Nanobody design against an SRPBCC domain-containing protein

The target is an SRPBCC domain-containing protein from Bacteroidota, possibly just one domain of it: MKNFDWTSFTKRIAIKSSLPEIYEAWTVAANLEKWFLERVVFQVNDNLIEHTEPAKEGITYNWYWYLEATPMNGEILSANGKDFFQFTFEGSSLVDVKLSTLDEYVIVELRHYNIPQDDNSKQHIRLGCSNGWAFYLHNLKSVYEGGIDLRNKDPKLGVMINN

The starting nanobody, numbered sequentially along its chain: QVQLQESGGGLVQAGGSLRLSCAKSGRTFRVHFMGWFRQAPGKEREFVAAINLLFGFTNYADSVKGRFTILRDKGMNTAYLQMNSLEPEDTAVYYCAAGGRFFFTEERVAFWGQGTQVTVSS

Modelled complex:
Amino acid sequence: MKNFDWTSFTKRIAIKSSLPEIYEAWTVAANLEKWFLERVVFQVNDNLIEHTEPAKEGITYNWYWYLEATPMNGEILSANGKDFFQFTFEGSSLVDVKLSTLDEYVIVELRHYNIPQDDNSKQHIRLGCSNGWAFYLHNLKSVYEGGIDLRNKDPKLGVMINN
Amino acid sequence: QVQLQESGGGLVQAGGSLRLSCAKSGRTFRVHFMGWFRQAPGKEREFVAAINLLFGFTNYADSVKGRFTILRDKGMNTAYLQMNSLEPEDTAVYYCAAGGRFFFTEERVAFWGQGTQVTVSS
């Protein structure tokens, strides 16, 4: 596959909501816990950010998914308060979340990029996170359009696509 | 808690084969990867092989490529390391390791087995 881009991918989803509501779905710890994470810790210089306060540029995170023994740790690199949020994800690779509106929809455009090209990164980040982001963006849509949280929280089920 | 139980180590002559087995028990946390690290006396523990339990992707250290094969059972609770064409340099304690959803590196290993000795004689 000579034209396959191993270093980046883009996902788009349309959600019937408002731009401020979706911005805070990504930037407020209490809201992230509704669709993406079991537990969110945001902090700056070892001081915890209030669970309902939007994340800002320069803070660090510890992100815990359901049934995962260890968190992902990273940094919020940009947060403009309106329609753009950028963070580190899977080490040095980057995620941009860009929001726009079309009629009753907020369009979420997620770009995951700066992905290293060693075999582990291709498998785990380019392919693995691509699948993971597809699920979590669908869960964001489900939760914010009045549906159910689709995440598997039952340890008896093992590894599923909806974690 | 997740617990890992290795088996299958032992003494083998150079050129021979062994098959290691690692069984995972416990249900508190999910395990996305299983694999092995090994540690020879006086050396740092090094990566050998890993398998993604859901998708089946495998990774190998360069020193074992073509000689070792990692496999998983369909229940996703047991990993196997088939070690062929063994060399004296493969002598080490082999540790089963299991990790969460991230890269399978020593820093990201969440659970370790007790280790099993593999000795390859000339």
């Amino acid at each position: 596959m000579k034209n396959f881009d191993w270093t980046s991918f883009t996902k788009r989803i349309a959600i019937k909501s408002s731009l401020p509501e979706i911005y805070e779905a990504w930037t407020v710890a209490a809201n992230l816990e509704k669709w993406f994470l079991e537990r969110v810790v945001f902090q700056v210089n070892d001081n915890l950010i209030e669970h309902t306060e939007p994340a800002k540029e320069g803070i660090t995170y510890n992100w815990y998914w359901y049934l995962e023994a260890t968190p992902m740790n990273g940094e919020i690199l940009s947060a403009n308060g309106k329609d753009f949020f950028q963070f580190t994800f899977e080490g040095s690779s980057l995620v941009d979340v860009k929001l726009s509106t079309l009629d009753e929809y907020v369009i979420v455009e997620l770009r995951h990029y700066n992905i290293p090209q060693d075999d582990n990164s291709k498998q785990h980040i380019r392919l693995g996170c691509s699948n993971g982001w597809a699920f979590y963006l669908h869960n964001l849509k489900s939760v914010y359009e009045g549906g159910i949280d689709l995440r598997n929280k039952d340890p008896k089920l093992g590894v599923m696509i909806n974690n | 808690q997740v617990q890992l139980q290795e088996s299958g180590g032992g003494l083998v002559q150079a050129g021979g084969s062994l098959r290691l087995s690692c069984a995972k028990s416990g249900r508190t946390f999910r395990v996305h990867f299983m694999g092995w690290f090994r540690q020879a006396p006086g050396k740092e523990r090094e990566f050998v092989a890993a398998i993604n339990l859901l998708f089946g992707f495998t990774n190998y250290a360069d020193s074992v490529k073509g000689r070792f094969t990692i496999l998983r059972d369909k229940g996703m609770n047991t990993a196997y390391l088939q070690m062929n064409s063994l060399e004296p340099e493969d002598t080490a304690v082999y540790y089963c390791a299991a990790g969460g959803r991230f890269f399978f590196t020593e820093e990201r290993v969440a659970f370790w087995g007790q280790g099993t000795q593999v000795t390859v004689s000339s």

Nothing was measured in a lab, so every structure and every effect below is a computed prediction.

1. The first candidate made N59->S in the binder's CDR2 and F103->Q in CDR3, and was predicted to improve binding. N59 had hydrogen-bonded to target N120, whereas S59 rested against D119. F103 had lain against target N120, S121, H124 and I125. Q103 still touched N120 and H124, and added a hydrogen bond to S121 and backbone hydrogen bonds to E90 and H124. An amide may suit this largely polar patch better than a phenyl ring, though either change could have produced the gain. This design became the incumbent, the best so far.

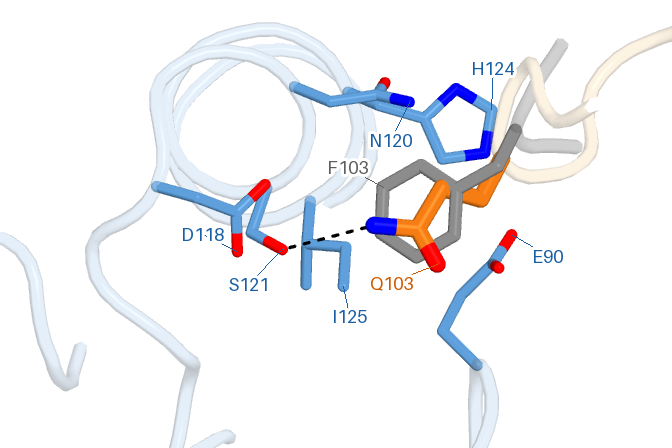
F103->Q near target E90, N120, S121 and H124, with the old side chain gray, the new one orange and target residues blue. These views use one predicted model apiece and draw its polar contacts as dashes; the description keeps to bonds found in a majority of the models.

2. L54->V and F55->W, both in CDR2, were predicted to be very harmful. In the incumbent, L54 lay against the target loop residues V159, M160 and I161, and F55 against N131 and I161. The pair shortened one hydrophobic side chain and enlarged its neighbor. The candidate could not be placed reliably on the target, leaving no new contacts to explain the loss, and it was dropped.

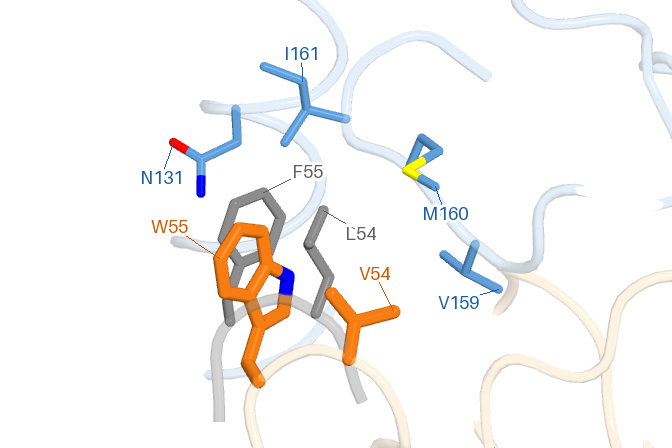
L54->V and F55->W beside target N131, V159, M160 and I161.

3. Pairing L54->V in CDR2 with F104->V in CDR3 gave a large predicted loss. Valine offered less reach than L54 toward target V159 to I161. F104 had bonded to target N120 through its backbone, which valine could in principle also do. With no dependable model of the complex, the cause stayed unclear, and candidate 1 remained the incumbent.

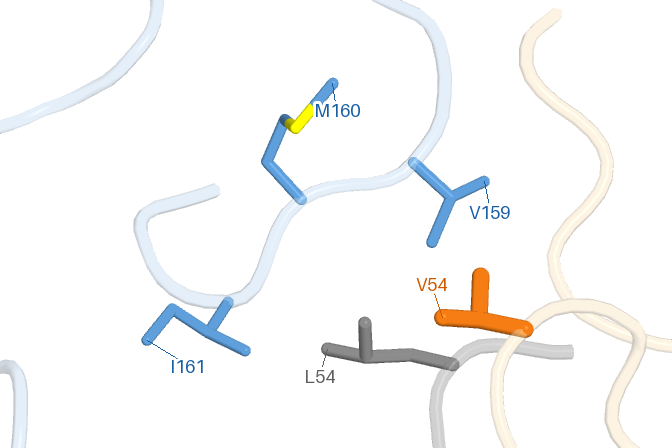
L54->V next to target V159, M160 and I161.

4. This candidate combined F33->N in CDR1, S59->N in CDR2, and Q103->F and V109->I in CDR3. It was predicted to weaken binding sharply. Two changes undid candidate 1, giving up the glutamine that hydrogen-bonded to target S121. Another removed the F33 ring from target H124, while V109 had made no lasting contact. No convincing binding arrangement emerged to separate these effects, and none of the changes was kept.

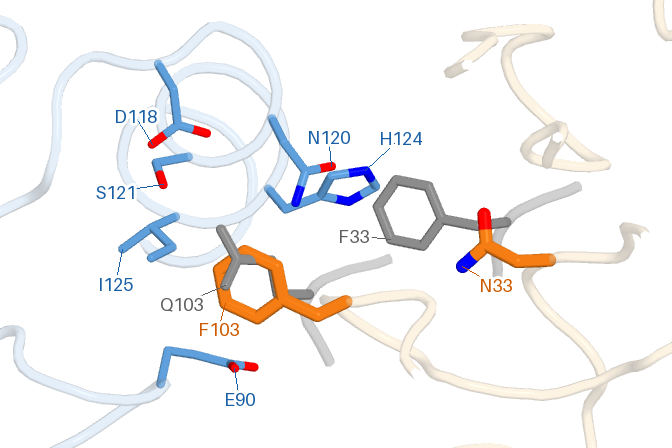
Q103->F and F33->N with target N120, S121, H124 and I125.

5. L54->V and F55->W in CDR2, joined by F102->G and V109->I in CDR3, were predicted to boost binding. V54 touched only target V159, and W55 kept the contacts with N131 and I161. F102 had pressed against target W65, P71 and M72, but G102 merely grazed E90 and H124. I109, like the valine before it, had no stable partner. Elsewhere, binder L53 reached V159, F57 reached G128, and S59 gained a hydrogen bond to H124, although R27, R30 and H32 each lost a contact.

   The CDR2 pair was the same as in candidate 2, so the two CDR3 changes together made the difference. Perhaps glycine's small size and flexibility let the nanobody settle differently, but its effect was not separated from that of I109. All four changes passed into the new incumbent.

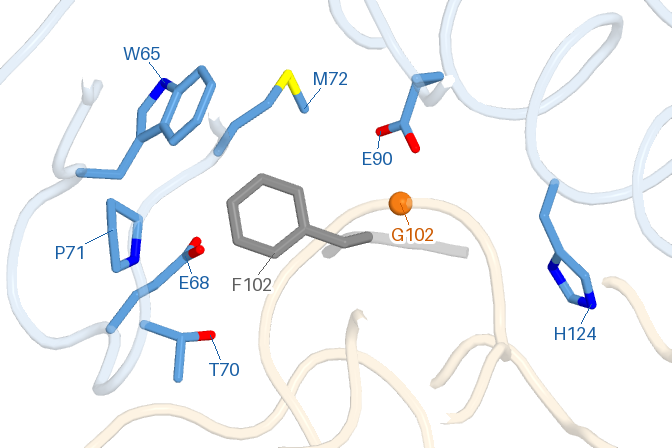
F102->G among target W65, P71, M72, E90 and H124.

6. N52->D in CDR2 and F104->V in CDR3 were predicted to be helpful. Position 52 only brushed target H124, before and after. V104 kept the backbone hydrogen bond to target N120 and also nestled against H124. Binder F47, in the framework, now met N120 and S59 leaned on H124, while R30 and R101 each lost a hydrogen bond. A compact side chain at 104 may let this target helix sit more snugly, though D52 could share the credit. V54 and V104 had fared badly together in candidate 3, so their effect evidently depended on the surrounding sequence. This candidate became the incumbent.

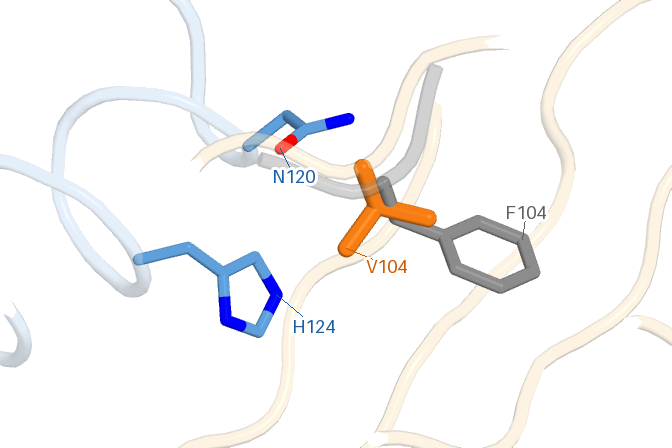
F104->V beside target N120 and H124.

7. A large predicted loss followed R30->K in CDR1 and V104->I in CDR3. K30 kept the backbone pairing with target L67 but lost arginine's contacts and hydrogen bonds with N152 and N163. I104 made the same contacts as valine. Binder H32 also came away from N163, and F47 from N120. Both changes were chemically conservative, and the contacts could not establish whether the lysine or the bulkier isoleucine was responsible. The incumbent stayed.

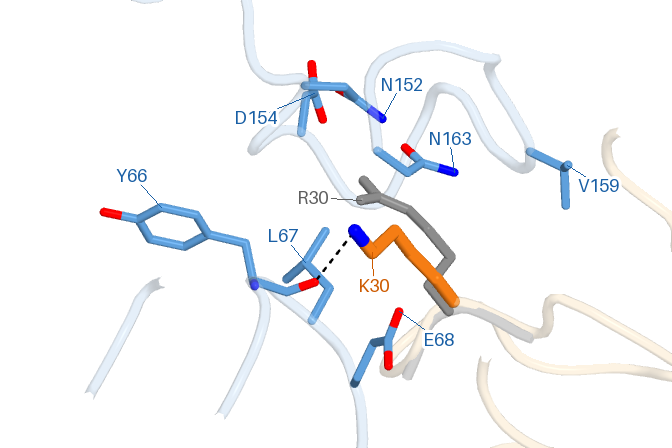
R30->K near target L67, N152 and N163.

8. The changes F57->Y and S59->G in CDR2, with G102->R and R108->K in CDR3, were predicted to impair binding severely. In the incumbent, F57 covered target L127 and G128, S59 hydrogen-bonded to H124, and R108 lay on M72 while forming a salt bridge with E90. Glycine removed the serine hydroxyl, and arginine put a long, charged side chain where there had been none. Either might have hurt, but the modelled complex was too uncertain to tell, and the candidate was set aside.

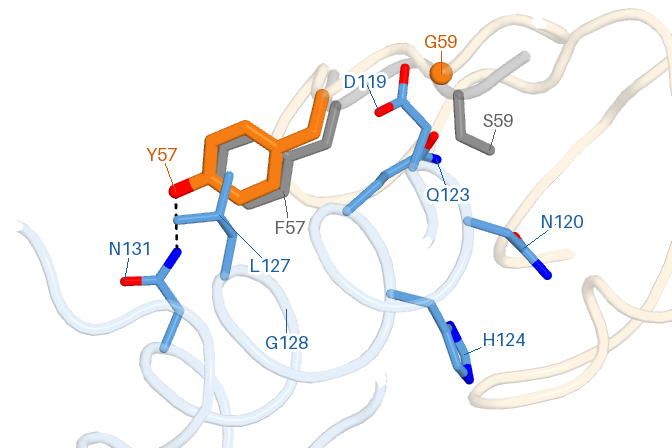
F57->Y and S59->G with target D119, Q123, H124, L127 and G128.

9. Four CDR3 changes, G102->F, Q103->Y, V104->F and R108->N, were predicted to diminish binding greatly. Three consecutive aromatic rings replaced smaller residues facing target E90, S121 and H124, and asparagine could not sustain the salt bridge from 108 to E90. Crowding and lost charge pairing were both plausible, but no trustworthy placement was found. The incumbent was retained.

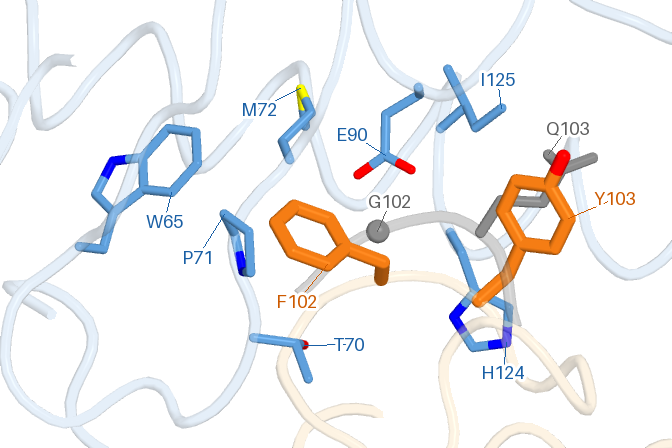
Q103->Y and G102->F near target W65, M72, E90, H124 and I125.

10. V54->L in CDR2 together with Q103->Y in CDR3 was predicted to be harmful. L54 added target M160 to valine's contacts with V159 and I161. Y103 kept the backbone hydrogen bond to target E90 and lay against N120, S121 and I125, but lost glutamine's hydrogen bond to S121. Binder F47 and S59 lost their packing on N120 and H124, respectively. As in candidate 1, the polar amide was on the favored side of the comparison, though again it was not tested alone. Neither change was adopted.

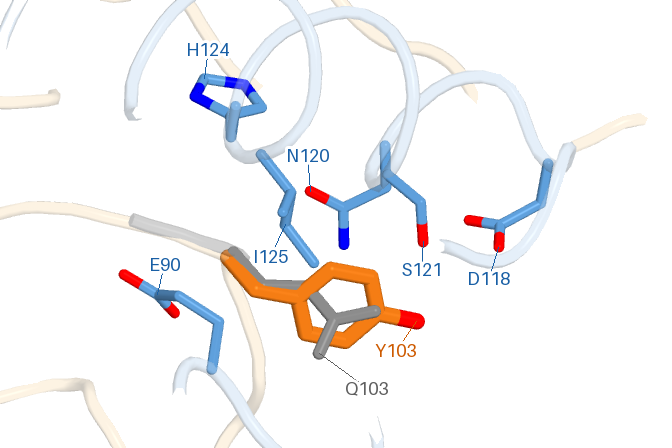
Q103->Y beside target E90, N120, S121 and I125.

11. R30->N in CDR1, along with R101->N, Q103->V and V104->H in CDR3, was predicted to weaken binding drastically. R30 had reached target N152 and N163, while R101 had lain against W65 and formed a salt bridge with E68. Asparagine lacks both the length and the charge of arginine. Valine at 103 could not hydrogen-bond to target S121, and histidine added bulk beside H124. Without a credible complex, no single change could be blamed, and the incumbent stood.

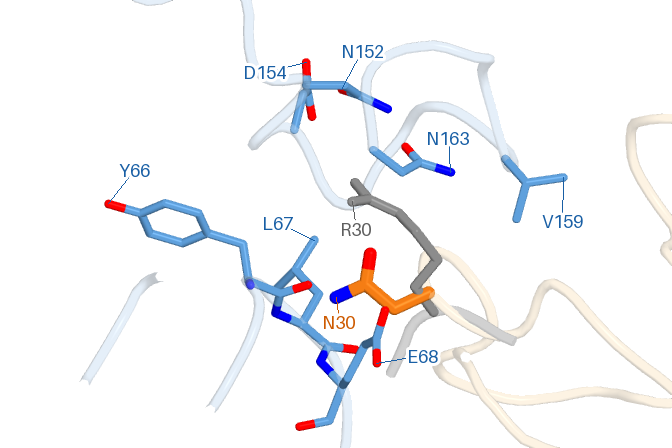
R30->N, with the variant laid onto the earlier design's pose, near target L67, N152 and N163.

12. Combining F29->L in CDR1, D52->S and S59->R in CDR2, and R101->L in CDR3 produced a large predicted loss. F29 had spanned target L67, E68 and A69, and D52 had hardly touched H124. Arginine at 59 may have been too large for serine's place among D119, Q123 and H124, and leucine at 101 could not pair with the charge of E68. These remained guesses, since the binding position was unresolved. The candidate was discarded.

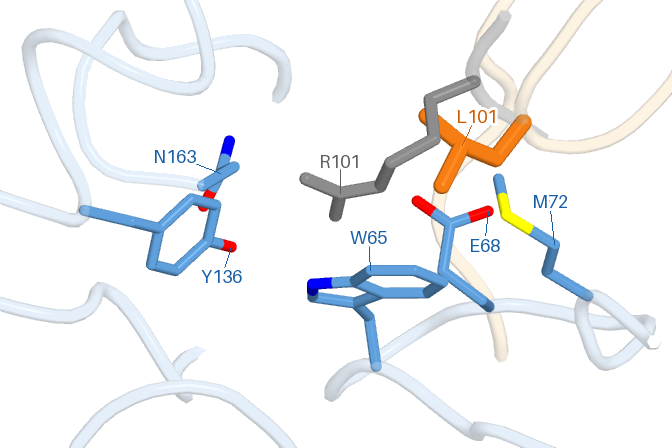
R101->L near target W65, E68 and N163.

13. With A50->F in CDR2 and G102->M in CDR3, the candidate was predicted to impair binding heavily. Both original residues were tiny and only skimmed target H124, with G102 also near E90. Light contact need not mean spare room, and the larger side chains may have crowded the helix or the binder's own loops. No reliable structure was available to check this, and the incumbent was unchanged.

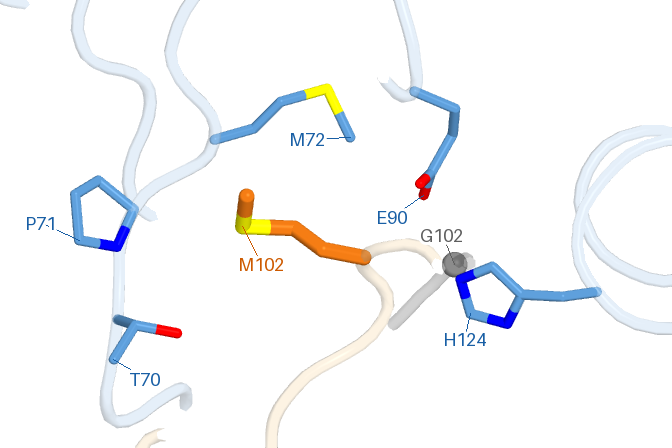
G102->M among target P71, M72, E90 and H124.

14. H32->F in CDR1 and R108->W in CDR3 were predicted to be strongly harmful. F32 still touched target E68 and N163 and added V159, but lost histidine's hydrogen bond to E68. W108 stayed on target M72 but lost the salt bridge with E90. Binder F47, V54 and F57 also each lost a contact. Each change deprived a target glutamate of a polar partner, a cost that hydrophobic contact probably could not repay. Both were rejected.

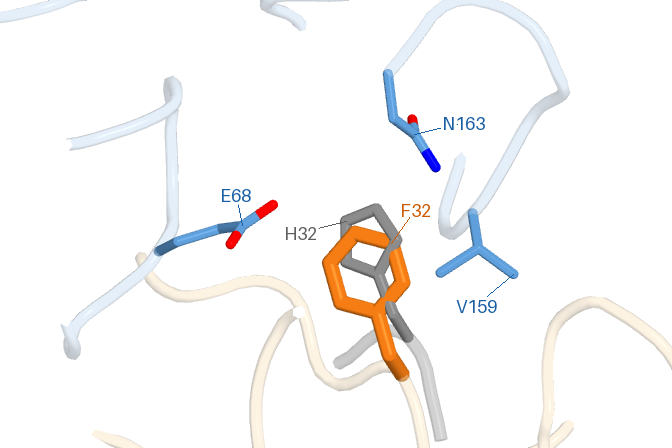
H32->F beside target E68, V159 and N163.

15. Two CDR1 changes, R27->D and R30->S, were predicted to be harmless, with no clear gain. R27 had hydrogen-bonded to the backbone of target K156, whereas D27 scarcely touched P155. S30 lost the contacts with target N152 but kept the backbone pairing with L67 and a hydrogen bond to N163. Neither arginine therefore seemed essential. The bond to N163, which K30 had lacked in candidate 7, might matter more than positive charge. The incumbent held its place.

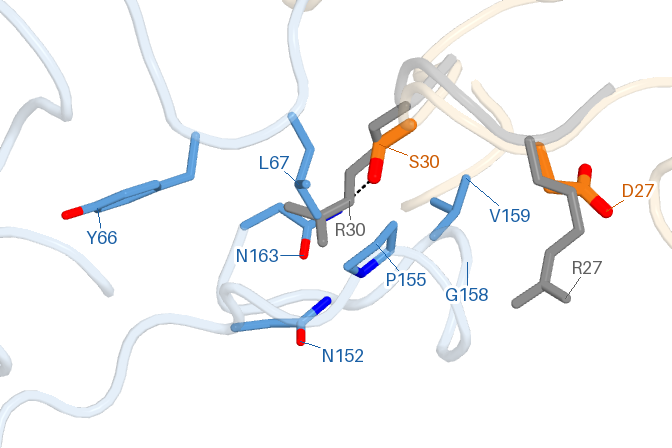
R30->S and R27->D near target L67, N152, P155 and N163.

16. V54->I and S59->T, both in CDR2, were predicted to diminish binding sharply. I54 kept target V159 but lost I161. T59 hydrogen-bonded to target Q123, giving up serine's bond to H124 and its contact with D119. Binder T58 gained a backbone hydrogen bond to Q123, but H32, F47 and F57 each lost a contact. Each change added just one carbon, suggesting a tight fit at one or both positions. The incumbent was kept.

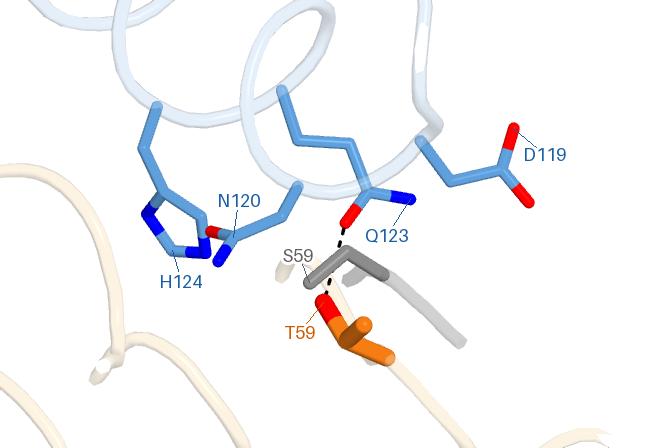
S59->T with target D119, N120, Q123 and H124.

Candidate 6 was the best overall, with a confidently modelled interface and a large predicted gain over the start. It carried N52->D, L54->V, F55->W, N59->S, F102->G, F103->Q, F104->V and V109->I.

Final sequence: QVQLQESGGGLVQAGGSLRLSCAKSGRTFRVHFMGWFRQAPGKEREFVAAIDLVWGFTSYADSVKGRFTILRDKGMNTAYLQMNSLEPEDTAVYYCAAGGRGQVTEERIAFWGQGTQVTVSS

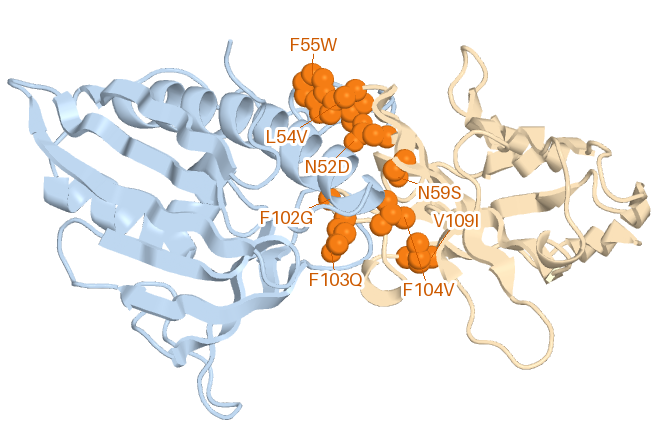
The final complex, with the target pale blue, the binder pale orange and side chains that differ from the start as orange spheres.

Because changes always came in groups, the preferences at single positions are inferences. Along the target's helical stretch from D119 to I125, the predictions favor compact binder residues: serine at 59 to hydrogen-bond with H124, glycine at 102, glutamine at 103 to bond with S121, and valine at 104 against H124. The framework helps here too, with Y60 and K65 engaging D119 and F47 resting on N120. That last contact vanished in every losing candidate that could still be placed.

The predictions also favor polar partners for the target's glutamates, with binder H32 and R101 at E68 and R108 at E90. Hydrophobic side chains suit the remaining patches: binder F29 on L67 to A69, V54 and W55 around V159 and I161, and F57 on L127 and G128. The arginines at 27 and 30 appear replaceable, at least by aspartate and serine together. The things to avoid are added bulk at 50, 59 and 102 to 104, and trading the hydrogen bond or salt bridges at the glutamates for nonpolar contact.